Substitutions in an antibody Fv directed at Competence protein A

The target was Competence protein A from Luteitalea, possibly a single domain of it: MSVFTLTPRQFDIVTRVAKGYTDQQIADQLGISPRTVSNSLARIYDRIGTSGRVNLAVLHATGKLLLRPEV

The starting Fv, numbered sequentially along its heavy (H:) and light (L:) chains, was: VH: QVQLVQSGAEVKKPGASVKVSCKASGYTFDKYFMSWVRQAPGQGIEWMGWIVAYYSVTNYAQKVQGRVTMTTDRSTSTAYMDLRSLRSDDTAVYYCARSHEIIVKEPLKKSEKIVWGQGTTVTVSS VL: DVVMTQSPLSLPVTLGQPASISCRSSQSFLDSDDDTDLNWFQQRPGQSPRRLIYKISNLDSGVPDRFSGSGSGTDFTLKISRVEAEDVGFYYCMQNLQDYPTFGGGTKVEIK

Folding the sequences together gives this model.
Amino acid sequence: MSVFTLTPRQFDIVTRVAKGYTDQQIADQLGISPRTVSNSLARIYDRIGTSGRVNLAVLHATGKLLLRPEV
Amino acid sequence: QVQLVQSGAEVKKPGASVKVSCKASGYTFDKYFMSWVRQAPGQGIEWMGWIVAYYSVTNYAQKVQGRVTMTTDRSTSTAYMDLRSLRSDDTAVYYCARSHEIIVKEPLKKSEKIVWGQGTTVTVSS
Amino acid sequence: DVVMTQSPLSLPVTLGQPASISCRSSQSFLDSDDDTDLNWFQQRPGQSPRRLIYKISNLDSGVPDRFSGSGSGTDFTLKISRVEAEDVGFYYCMQNLQDYPTFGGGTKVEIK
């Protein structure tokens, strides 16, 4: 079973991807640039080996994407 | 109340192994990260890794990769850290620490309090 | 590995006076797309560590407002505006941005 930990920024982005927001909407909500959002997603996709936003949303919904621990 | 109680002090020789226990109470044991750190005498804190009992998933610091095994016994709510091939520079106080629960809704709102065990002194000497 | 270097190693202070502790990382956090996850921990004599500050400047629950954090890039600072007797102990910075957390070597705060 593959479970992945995400940084706080990555977790915030993925949570919003799972709600169906666009990169621009996520950027606006988090107060960051759309390029930052797309760069973060690219790194997440590469690490997880996912094929896109739908699969990422499924992984989130099934509890496979966790916020990394404080220590 | 949330509490982590660790096993007692250990004295070991180089080449031996040590297994430190951390018994948890007051929360849903398998649904939280459990981290292990250590602190050598007069030194800073070194992160060793964490385990999530629910998924049986671990993440180890590279420095101890291959020598450490973290496990849990969910029936007794106890986490274990087993460090093998001990060296004198493994002498330290070892701490378990409970981090946040694995399912988090709002990570930017409020930081959940980290709960620490009391520490376990492991001394490695010839 | 990201190396965190603290200064000073020992900081004798007078009660009621300010104290300042520096932490420098071996890698710049300005190149990261993530928030800078730079934390400060306190360890009083004979006690387990306690987090004081997370993400540079946010006070953890129950931490007095005489503690503050600041910084960016590679340079970060913990300040105590007025040192009290209970502030004696070791202070550690910790980064949690890269593969796994790393701590600074610590700064001992003591009353002179």

All structures and outcomes here were computed, and none rests on a binding measurement.

The first mutant combined Y to R at position H:55, D to N at L:37 and L to K at L:97, and was predicted to leave binding about unchanged. In CDR-H2, H:R55 kept the hydrogen bond to the target's G63 backbone but lost packing on V3 and L66. L:N37 gave up a salt bridge to R68, while L:K97 retained its backbone bond to that residue. The starting design remained the parent sequence.

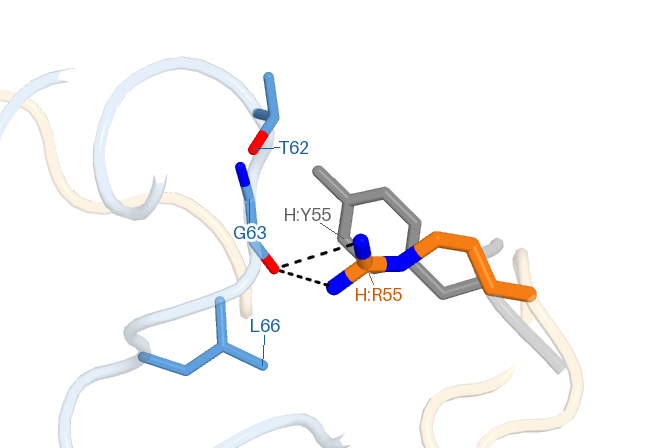
Y to R at H:55 near target T62, G63 and L66, with the old binder laid onto the new pose (old side chain gray, new orange, target blue). Dashes in these pictures mark polar contacts in a single prediction; the description keeps to bonds found in a majority of the models.

Substituting D to Y at L:37, in CDR-L1, was predicted to stabilize the complex. The tyrosine packed on target T7 and P8 and hydrogen-bonded to the R9 backbone, which apparently outweighed the lost R68 salt bridge. This mutant became the parent sequence.

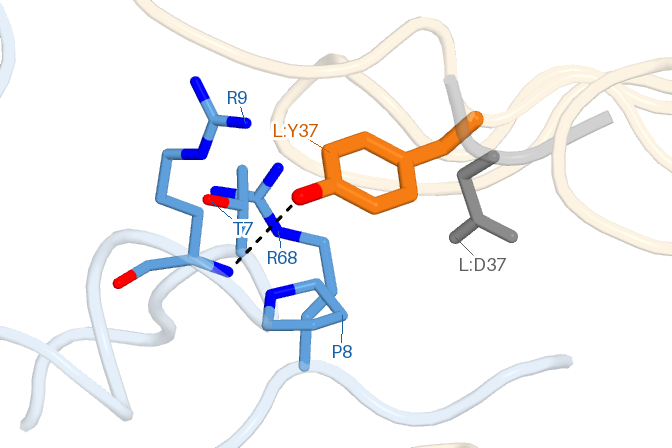
D to Y at L:37 with target T7, P8, R9 and R68.

W to I at H:50, in CDR-H2, was predicted to diminish binding. Tryptophan had spanned target T5 and P69, whereas isoleucine reached only P69, and H:F33 also lost T5. A broad ring seemed to suit this surface.

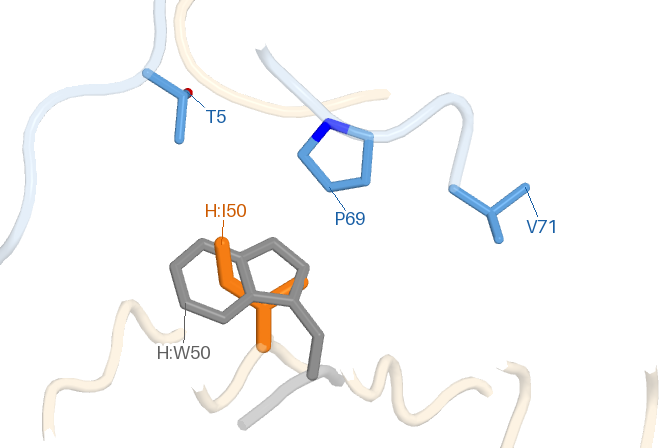
W to I at H:50 with target T5, P69 and V71.

P to T at L:101, in CDR-L3, left the modelled complex about as stable as before. Threonine kept the packing on target V71 and added a hydrogen bond to the E70 backbone, but L:Q98 lost its bond to R68. The substitution was not retained.

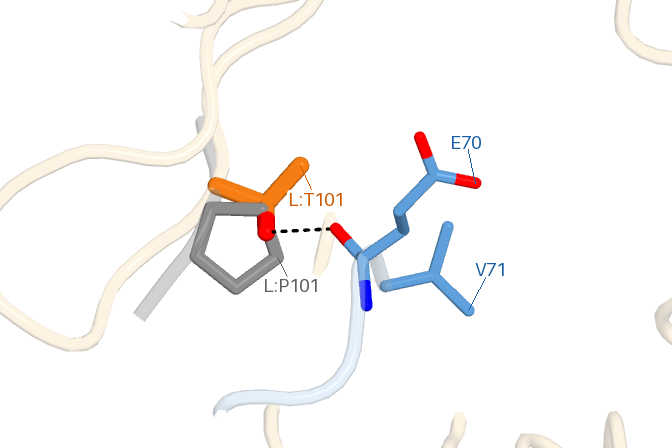
P to T at L:101 with target E70 and V71.

Together, S to N at H:35, Y to H at H:55, V to I at H:57 and N to Y at L:39 were predicted to destabilize the complex. In CDR-H1, H:N35 bonded to the backbone of target E70 instead of V71, and framework H:W47 lost V71 too. H:H55 made no steady contact, L:Y39 lost a hydrogen bond to E70, and H:I57 still packed on V3. No single cause could be isolated.

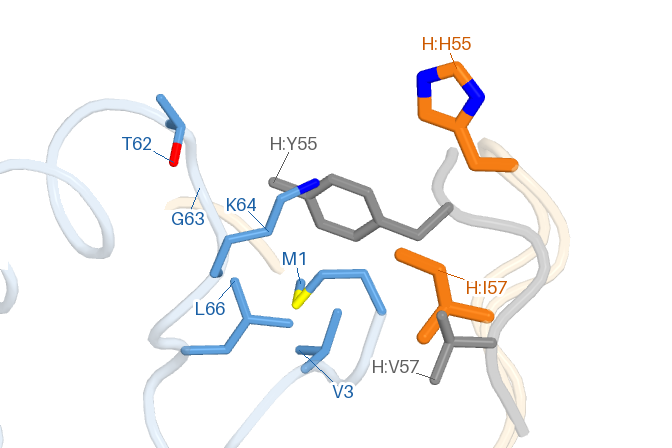
Y to H at H:55 and V to I at H:57 with target M1, V3, G63 and L66.

A mutant carrying Y to N at H:55, I to Q at H:103 and V to P at H:104 was predicted to boost binding. H:N55 gave up nearly all the tyrosine's contacts. In CDR-H3, however, H:Q103 packed on target F11 and L66 and bonded to the H60 and L65 backbones, where isoleucine had made no lasting contact. H:P104 stayed on F11 and L67. The glutamine plausibly drove the gain, though it was not tested alone. All three substitutions entered the parent sequence.

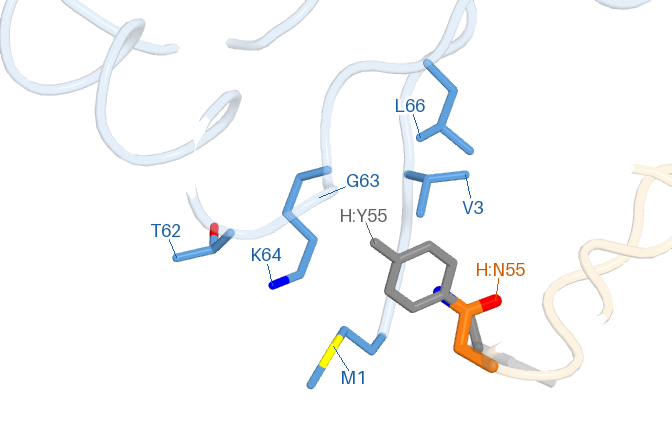
Y to N at H:55 with target M1, V3, G63 and L66.

Combining S to N at H:35 with D to L at both L:34 and L:35 was predicted to diminish binding. The leucines could not reproduce the aspartates' hydrogen bond to target T7 and salt bridge to R9. H:N35 and H:W47 again lost their bonds to V71.

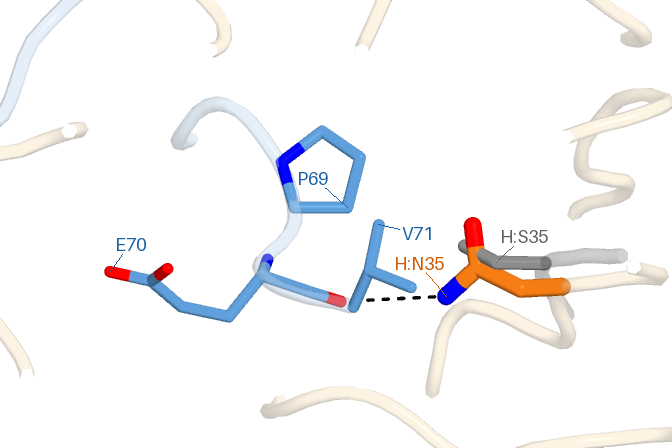
S to N at H:35 with target P69, E70 and V71.

S to L at H:35, D to E at L:35 and Y to L at L:37 were jointly predicted to destabilize the complex. H:L35 packed on target P69 but had no hydroxyl to bond with V71. L:E35 traded the R9 salt bridge for hydrogen bonds and packing, while L:L37 covered T7 and P8 without the tyrosine's bond to R9.

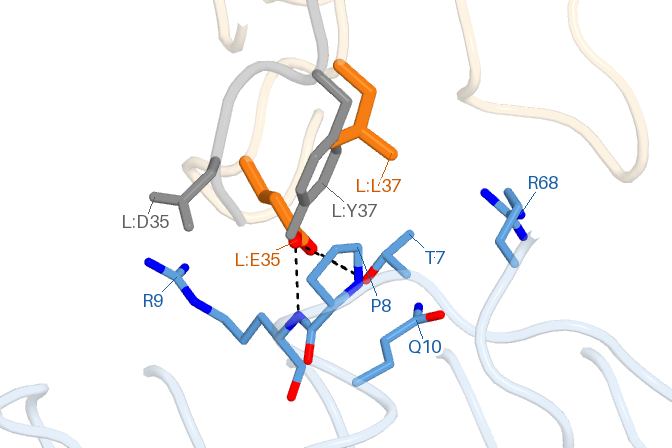
Y to L at L:37 and D to E at L:35 with target T7, P8 and R9.

The next mutant, with S to N at H:99, P to L at H:104, L to G at H:108 and N to D at L:96, was also predicted to diminish binding. H:N99 gained backbone bonds to target E70 and V71, and L:D96 exchanged a bond to P69 for a salt bridge to R68. H:G108 gave up only a marginal contact. However, H:L104 lost F11, and H:I102 and H:Q103 each lost a hydrogen bond, suggesting that CDR-H3 was less well seated.

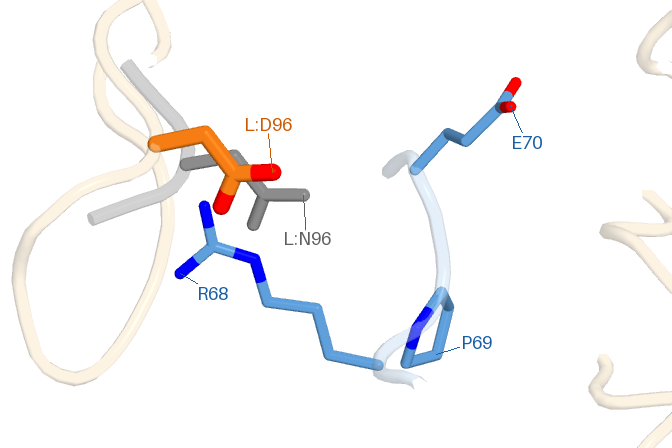
N to D at L:96 with target R68, P69 and E70.

S to P at H:111 had no appreciable effect on predicted binding and was set aside. Proline packed on target E70, where serine had made no steady contact, but H:P107 in the same loop lost F11.

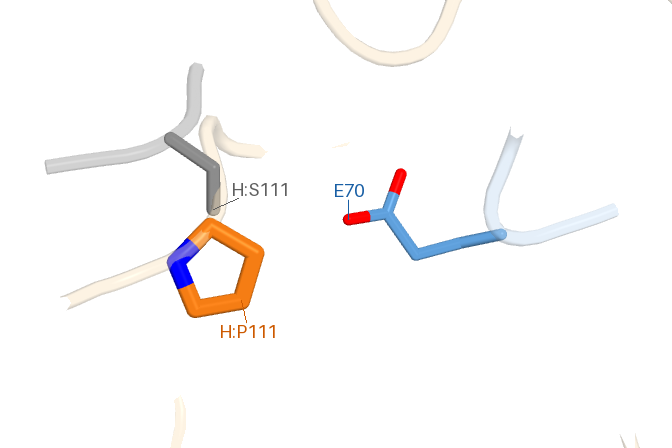
S to P at H:111 with target E70.

F to V at H:33, D to T at L:35 and Q to I at L:98 were predicted to destabilize the complex severely. In CDR-H1, the smaller valine kept target P69 but lost T5 and L66. The R9 salt bridge from L:35 and the R68 backbone bond from L:98 also disappeared, so the damage was probably shared.

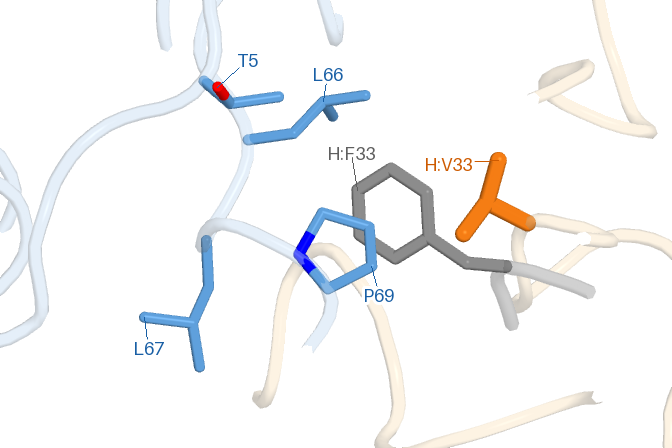
F to V at H:33 with target T5, L66, L67 and P69.

Introducing S to L at H:35, D to Y at L:33 and D to E at L:35 was predicted to diminish binding. L:Y33 packed against target T36, N39 and R43 but forfeited the R43 salt bridge, whereas L:E35 kept the bridge to R9. Both H:L35 and H:W47 lacked their former bonds to V71.

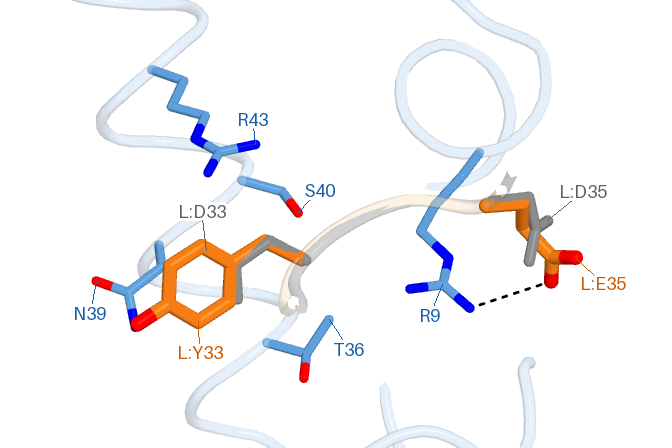
D to Y at L:33 and D to E at L:35 with target R9, T36, N39 and R43.

With P to S at H:107, predicted binding stayed essentially level, and the parent sequence was kept. Serine exchanged packing on target F11 for packing on P8 and L67 and hydrogen bonds to P8 and D12. Burying a polar group may have offset these gains.

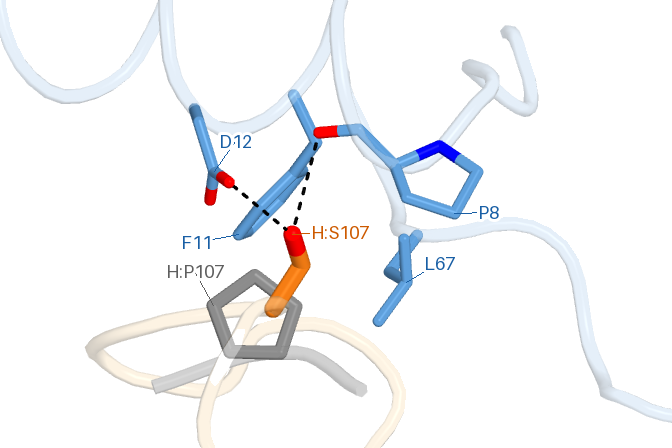
P to S at H:107 with target P8, F11, D12 and L67.

S to N at H:35, V to G at H:52, L to Y at H:108 and D to I at L:34 were predicted to diminish binding sharply. The hydrogen bonds from H:35 and H:W47 to target V71 were lost again, as was that from L:34 to T7. H:G52 shed a faint contact with L66 and might have loosened CDR-H2. H:Y108 added only a backbone bond to D12.

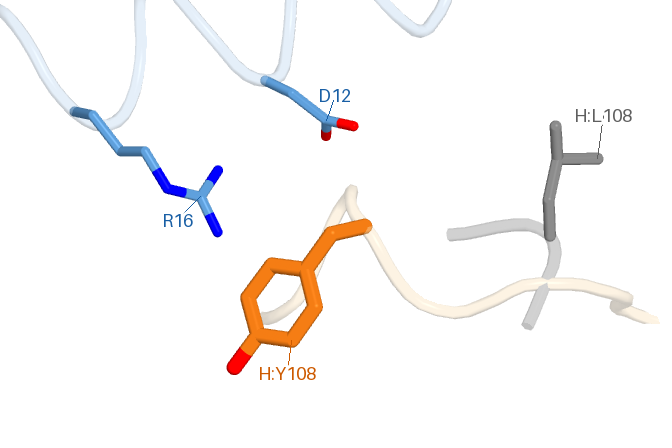
L to Y at H:108 near target D12 and R16, with the old binder laid onto the new pose.

A mutant with I to R at H:114, D to S at L:31 and D to E at L:33 was predicted to destabilize the complex strongly. H:R114 formed a salt bridge with target E70, but H:S35 and H:W47 lost their bonds to V71, perhaps because the long arginine crowded that site. L:S31 lost its bridge to R43, while L:E33 kept its own but no longer hydrogen-bonded to N39.

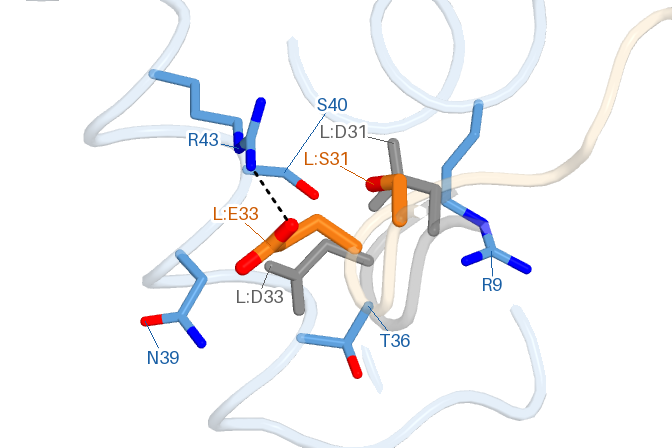
D to E at L:33 and D to S at L:31 with target R9, N39, S40 and R43.

H to N at H:100, P to I at H:107, S to P at H:111 and L to V at L:97 were predicted to stabilize the complex. H:N100 kept the histidine's contacts and added a bond to the target's E70 backbone. H:I107 extended its packing from F11 to D12 and L67, H:P111 packed on E70, and L:V97 preserved the backbone bond to R68. Since H:P111 alone had been neutral, the gain probably needed other substitutions. All four joined the parent sequence.

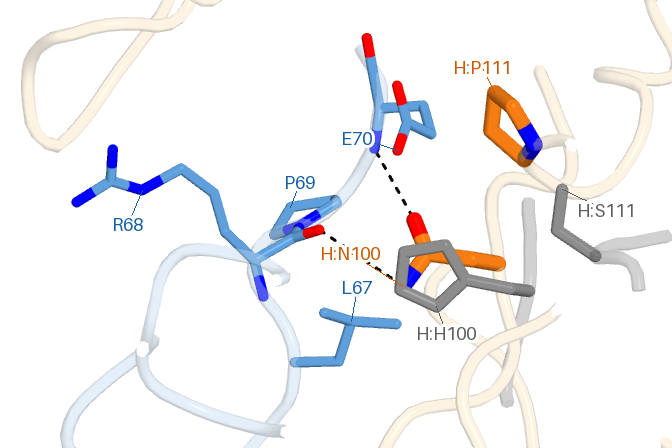
H to N at H:100 and S to P at H:111 with target L67, R68, P69 and E70.

W to L at H:50, I to F at H:102, I to Y at H:114 and D to W at L:99 were predicted to diminish binding greatly. H:L50 lost target T5, as isoleucine had, while H:F102 kept the existing contacts with L66 and L67. L:W99 packed on V3 and T5 at the cost of salt bridges to R47 and R68. H:Y114 lost V71, as did H:S35 and H:W47, again suggesting crowding.

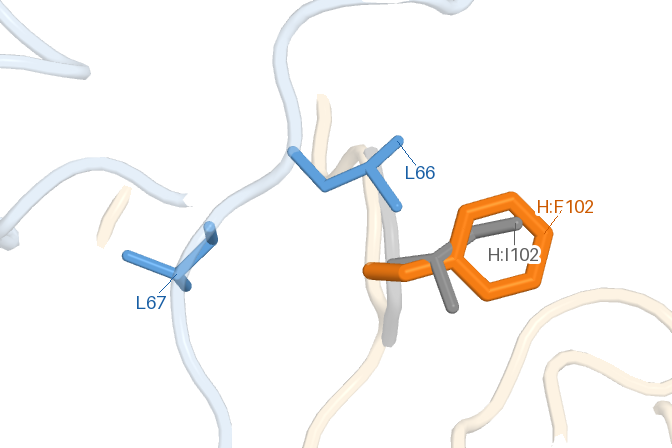
I to F at H:102 with target L66 and L67.

The best design carried H:N55, H:N100, H:Q103, H:P104, H:I107, H:P111, L:Y37 and L:V97. Its interface was modelled confidently, and it was predicted to bind far better than the starting Fv: VH: QVQLVQSGAEVKKPGASVKVSCKASGYTFDKYFMSWVRQAPGQGIEWMGWIVAYNSVTNYAQKVQGRVTMTTDRSTSTAYMDLRSLRSDDTAVYYCARSNEIQPKEILKKPEKIVWGQGTTVTVSS VL: DVVMTQSPLSLPVTLGQPASISCRSSQSFLDSDDDTYLNWFQQRPGQSPRRLIYKISNLDSGVPDRFSGSGSGTDFTLKISRVEAEDVGFYYCMQNVQDYPTFGGGTKVEIK

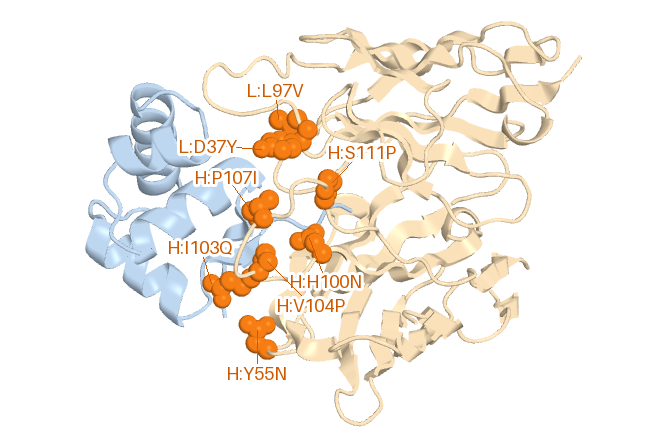
The final complex, with the target pale blue, the binder pale orange and side chains that differ from the start as orange spheres.

Overall, the predictions favored a binder that gripped the target's C-terminal stretch from L65 to V71. Large aromatics at H:33 and H:50 covered T5 and P69, while H:S35 and H:W47 hydrogen-bonded to V71. In CDR-H3, amides at H:100 and H:103 bonded to the target backbone, and nonpolar residues at H:102, H:104 and H:107 covered F11, L66 and L67. The light chain was best served by tyrosine at L:37, against T7 and P8, and by aspartates at L:31, L:33, L:34, L:35 and L:99, facing R9, R43, R47 and R68. The models disfavored shrinking H:50 and, although these were tested only in combinations, shrinking H:33, enlarging H:35 or H:114, and removing the charge from those aspartates.